Client: A lone phenylalanine sits in a loop of the site I want to bind, on bacterial 50S ribosomal protein L30. My binder is a nanobody, and numbering runs sequentially along each chain.

Target: MQERVVAKAKKSKKLKITQVRSESGRQEKHRRTLRALGLRHYQHSVVQEDSPTLQGMIRKVSFMLDVQEVEE

Starting nanobody: EVQLVESGGGLVQPGGSLRLSCAASGFLFLAFDMSWVRQAPGKGLEWVATINDDGSKKYYVDSVKGRFTISRDNAKKSLYLQMNSLRAEDTAVYYCARVLGDENGNPRRDEIQHRGQGTLVTVSS

Consultant: Every structure and outcome here is a computed prediction, untested by experiment. That phenylalanine is the target's F63. The nanobody's CDR3 covers it and forms salt bridges with target R21, R26 and D66. CDR1 lies against the helix carrying target I58 and the strand carrying V67, while CDR2 reaches target R59.

Client: Should F27N+D54E be avoided?

Consultant: Yes, predicted binding drops. In the starting design, binder F27 only grazes target V67 and E69, and binder D54 grazes target R59. The mutant cannot be placed reliably, so contacts offer no explanation, though F27 may help shape CDR1. The starting design remains the template, the best so far on which each mutant is built.

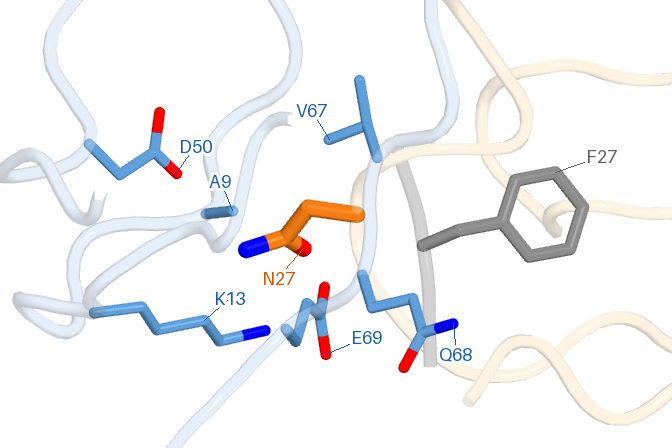
F27N is overlaid on the earlier pose near target V67 and E69, with the old side chain gray, the new one orange and target residues blue. These views use one predicted model apiece and draw its polar contacts as dashes; only those that persist from model to model count as bonds in the text.

Client: Is the nanobody a worse binder after F27I+L28D?

Consultant: Yes, it is predicted to bind worse. Binder L28 rests against target Q55 and I58 in the template, whereas the mutant has no dependable pose. A carboxylate beside isoleucine is plausibly unfavorable, but F27I may contribute too.

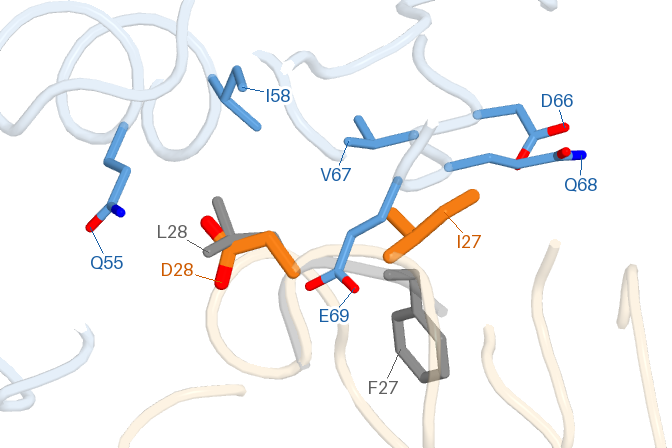
F27I+L28D is overlaid on the earlier pose, with target Q55, I58 and V67.

Client: After Q113Y, how well does it bind?

Consultant: Probably better than before, by the prediction. In CDR3, Q113 hydrogen-bonds to the backbone of target L65; tyrosine instead lies against target V20 and D66, where its broad ring may bury more surface. Binder R98 loses its hydrogen bond to the backbone of target V67, but binder L28 gains packing and a backbone hydrogen bond there, and binder F32 reaches target L65. This becomes the template.

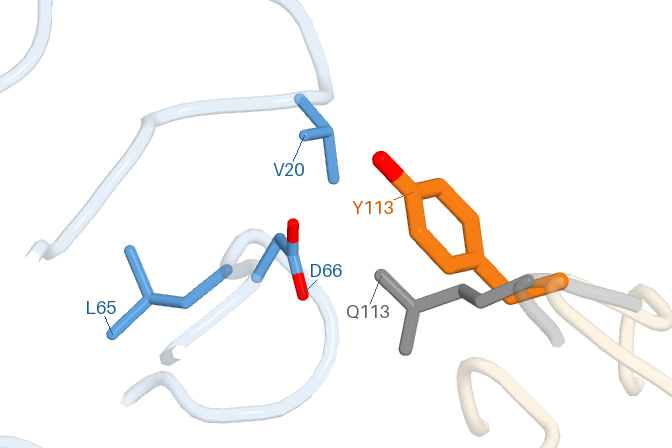
Q113Y is shown with target V20, L65 and D66.

Client: I only have budget for mutants that improve binding. Does L30I+D53E+N104D qualify?

Consultant: It doesn't; computed binding goes down. Binder L30 has a backbone hydrogen bond to target R59, while I30 merely brushes target Q55. Binder position 53 loses its packing and salt bridge with R59, and position 104 its faint contact with target Q27. Letting go of R59 is a likely cause, though no single substitution can be blamed.

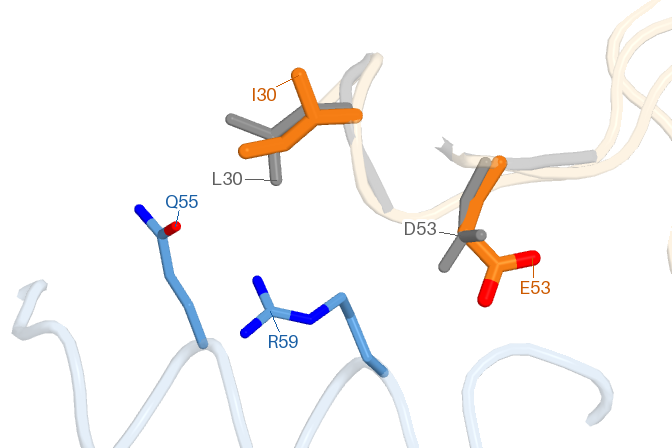
L30I+D53E is shown with target Q55 and R59.

Client: Is D54E+D110N likely to harm binding?

Consultant: No, it is predicted to help. Binder position 54 only skims target R59 either way, and position 110 has no lasting target contact before or after. Elsewhere, binder L30 replaces D53 in packing against R59, binder E103 loses its contacts with target Q27, and binder K77 nears the like-charged target K13. These shifts don't explain the gain, but both substitutions enter the template.

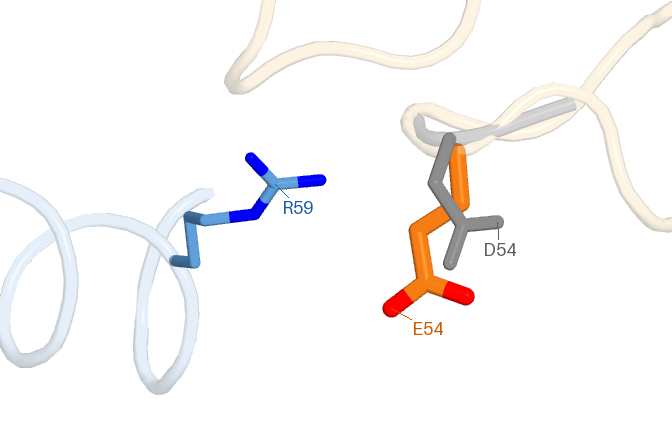
D54E is shown with target R59.

Client: Should I steer clear of E54D+N106D+Y113Q?

Consultant: Yes, modelled binding drops sharply. Binder positions 54 and 106 have little or no target contact in either form. Q113, however, only grazes target V20, L65 and D66, and the contacts that binder L28 and F32 gain with tyrosine disappear. Losing the ring probably matters, although it isn't isolated here.

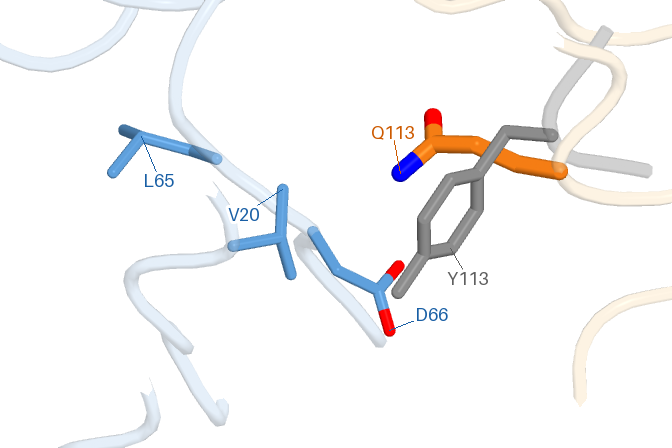
Y113Q is shown with target V20, L65 and D66.

Client: Does G26K+E54W+H114K make a worse binder than the template?

Consultant: No, it is expected to bind better. Binder K26 keeps glycine's backbone hydrogen bond with target E69. In CDR2, W54 presses against target R59, which glutamate hardly reaches, and an indole suits arginine's flat, charged group. Binder K114 gives up a faint contact with target D66. Binder L28 also gains target L15, and binder E103 and N104 engage target Q27, while binder V2 and L30 lose some packing. The credit cannot be divided, and all three substitutions join the template.

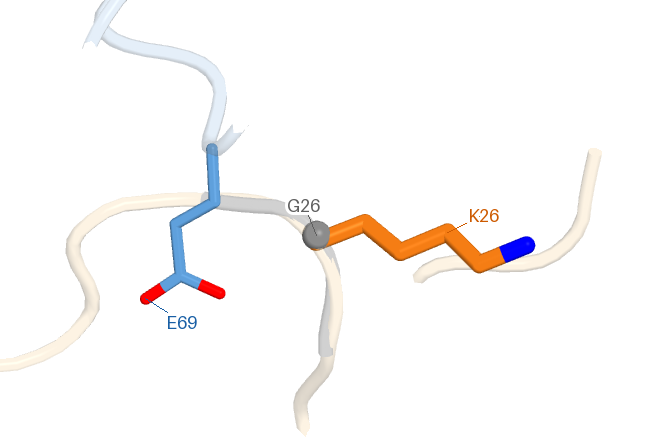
G26K is shown with target E69.

Client: How well does it bind after F32M?

Consultant: Probably less well, the prediction says. In CDR1, F32 nestles against target S62, L65 and V67, whereas methionine keeps only V67. A flexible chain apparently covers this patch less fully than a flat ring.

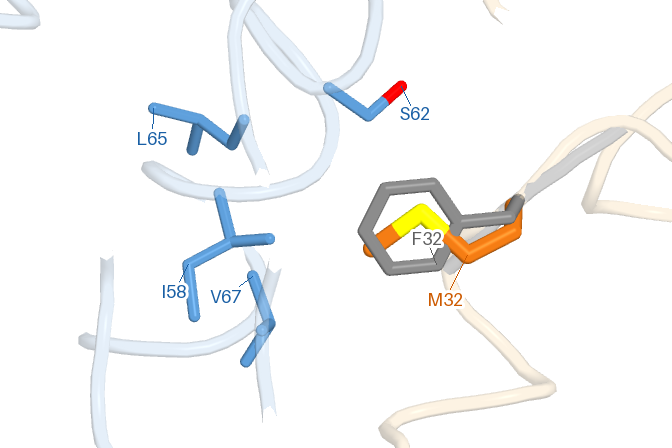
F32M is shown with target I58, S62, L65 and V67.

Client: Does F32L earn a place in my budget?

Consultant: It doesn't; predicted binding falls steeply. Leucine holds none of the ring's contacts with target S62, L65 and V67. Binder L30 also loses its hydrogen bond to target R59, and binder E103 its packing against target R26 and Q27. Together with methionine, this suggests that the position needs reach and breadth as well as hydrophobicity.

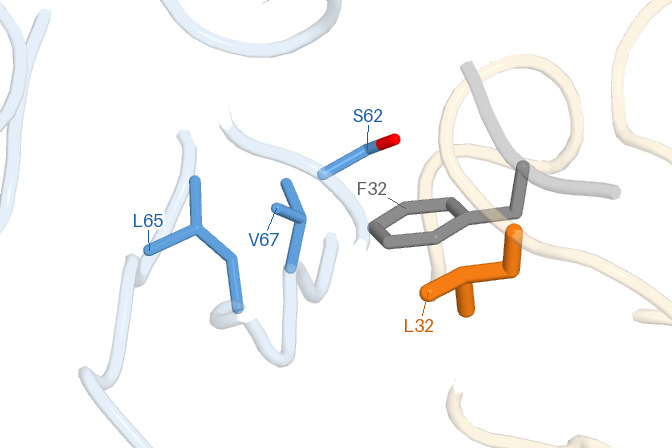
F32L is shown with target S62, L65 and V67.

Client: Is F32L+G101N+Y113D likely to be harmful?

Consultant: Yes, it is predicted to be very harmful. It removes the binder rings that meet target V67 and V20, and alters binder G101, whose backbone hydrogen-bonds to target R21. No trustworthy pose emerges. F32L is already costly alone, and an aspartate near target D66 might add repulsion.

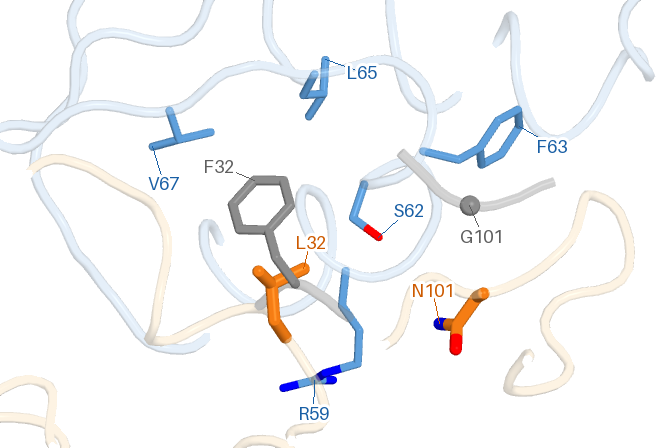
F32L+G101N is shown with target S62, F63, L65 and V67.

Client: Should E103I be avoided?

Consultant: Yes, computed binding drops. In CDR3, E103 fits against target R26, Q27, H30 and F63, with a salt bridge to R26 and hydrogen bonds to H30 and the Q27 backbone. Isoleucine just brushes target R21 and R26, and binder N104 loses its bond to Q27. This polar, positive corner seems to want a carboxylate.

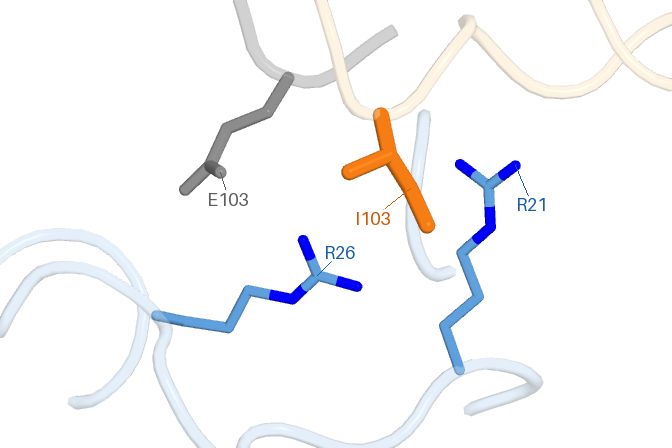
E103I is shown with target R21 and R26, the old binder overlaid on the new pose.

Client: Is the R98Y+D102Y mutant a worse binder than the template?

Consultant: Yes, far worse in the prediction. Binder R98 pairs with target D66, while binder D102 scarcely meets target F63. The mutant has no reliable placement. Tyrosine cannot replace that salt bridge, which may explain the result, but either substitution could also disturb CDR3.

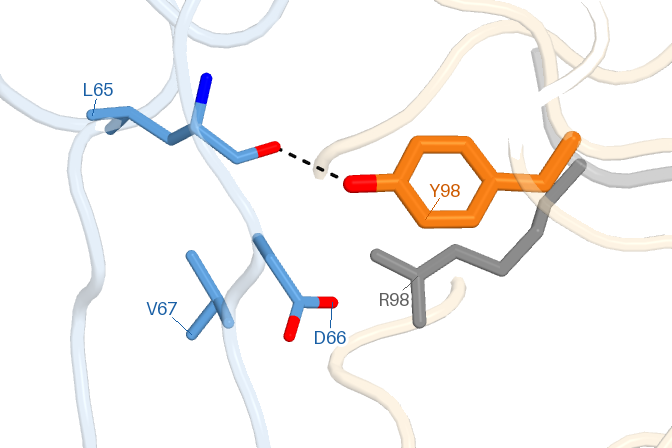
R98Y is shown with target L65, D66 and V67.

Client: After Y113M, how well does it bind?

Consultant: Probably less well than before, as modelled. Tyrosine lies against target V20 and D66, but methionine only skims V20. Binder L100 shifts its packing from target V20 to F63, and binder N104 loses its bond to target Q27. Like glutamine, methionine seems a poor substitute for the ring's surface.

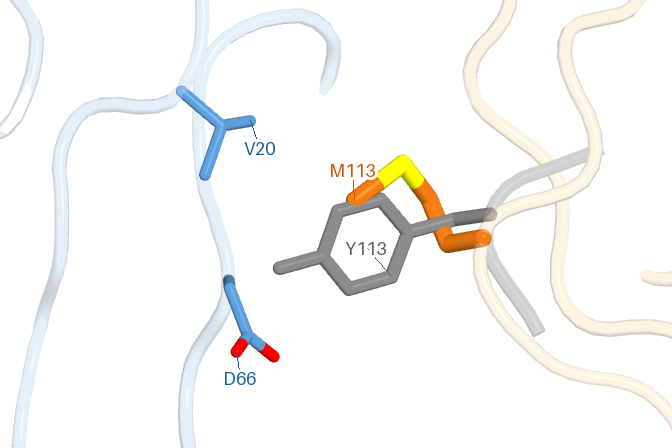
Y113M is shown with target V20 and D66.

Client: Does L28F+W54L+D102G qualify for my budget?

Consultant: It doesn't; expected binding goes down a long way. Binder F28 keeps target L15 and V67 but trades I58 for Q55 and E69. Binder L54 loses target R59, and G102 makes only glancing contacts, as aspartate does. The backbone hydrogen bonds from binder L30 and A31 to target R59 and S62 vanish. The larger ring may displace CDR1, though the other substitutions could matter as much.

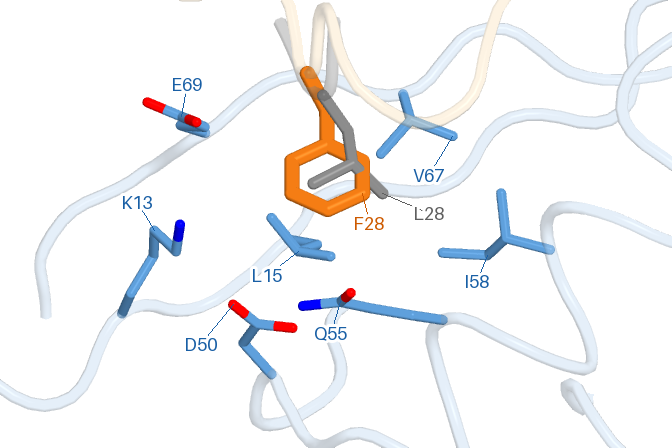
L28F is shown with target L15, Q55, I58, V67 and E69.

Client: Is D53E alone likely to be harmful?

Consultant: Yes, likely harmful, according to the prediction. Binder E53 retains aspartate's salt bridge to target R59 and even adds packing, while binder N104 loses its hydrogen bond to target Q27. The local contacts don't account for the decline.

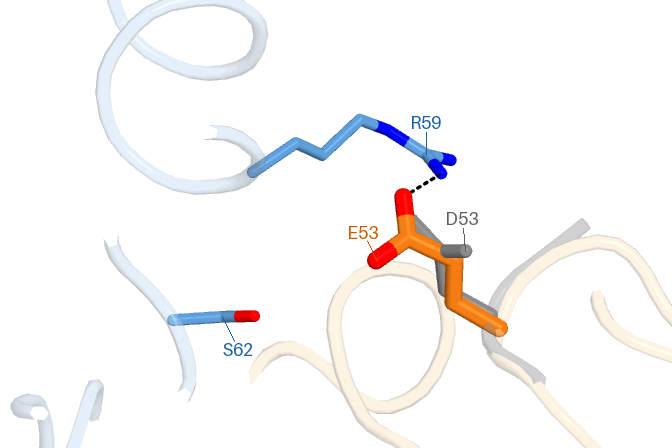
D53E is shown with target R59 and S62.

Client: Should I avoid L28K+G101A?

Consultant: Yes, predicted binding drops greatly. Binder L28 sits among target L15, I58 and V67, and the backbone of binder G101 bonds to target R21. The mutant yields no convincing pose. Lysine would bring a charge into a hydrophobic patch, and alanine might restrict the CDR3 backbone; either could be responsible.

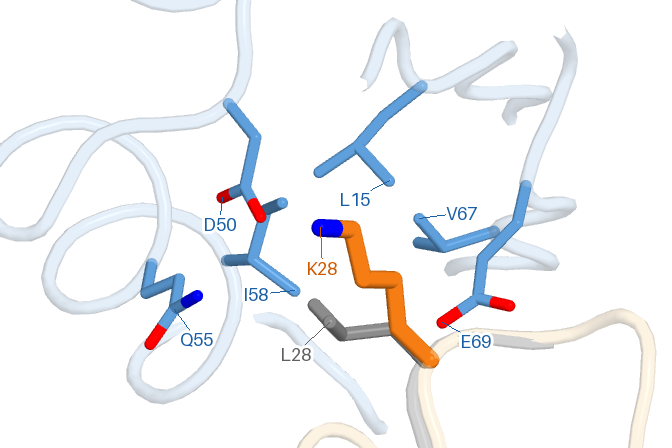
L28K is overlaid on the earlier pose, with target L15, I58 and V67.

Client: Which design comes out best overall?

Consultant: The template carrying G26K+D54W+D110N+Q113Y+H114K relative to the start. It is predicted to bind far better than the starting nanobody, with a confidently modelled interface.

Its sequence: EVQLVESGGGLVQPGGSLRLSCAASKFLFLAFDMSWVRQAPGKGLEWVATINDWGSKKYYVDSVKGRFTISRDNAKKSLYLQMNSLRAEDTAVYYCARVLGDENGNPRRNEIYKRGQGTLVTVSS

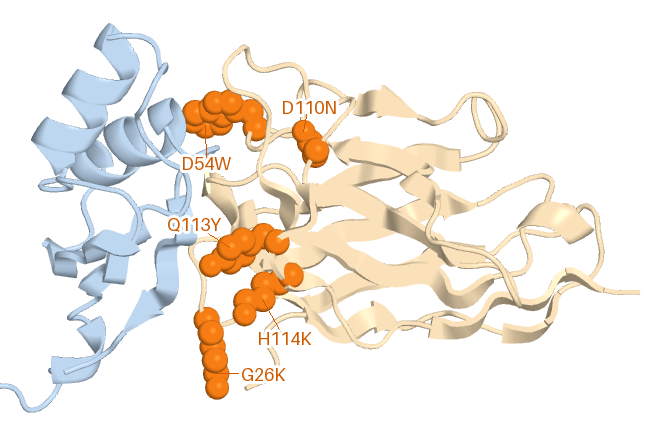
The whole final complex shows the target in pale blue and the binder in pale orange, with side chains that differ from the start as orange spheres.

Client: So what does this target want from a binder?

Consultant: The predictions favor well-fitted hydrophobic side chains along the target's strands and neighboring residues. That means leucine at binder 28 against target L15, I58 and V67, phenylalanine at binder 32 against target S62, L65 and V67, and tyrosine at binder 113 against target V20 and D66. Single substitutions support both rings, while the case for leucine rests on combined ones.

Around these, they favor matched charges: binder E103 with target R26, binder D53 with target R59 and, less certainly, binder R98 with target D66. Binder W54 against R59 looks useful, though its contribution is never isolated. Backbone hydrogen bonds from CDR1 and binder G101 complete the modelled interface.

They disfavor swapping the rings at 32 or 113 for nonaromatic chains, replacing E103 with a hydrophobic residue such as isoleucine, and lengthening D53 to glutamate. Mutants that put charge or extra bulk at 28, or replace F27 or G101, also fare worse in the predictions, though always alongside other substitutions.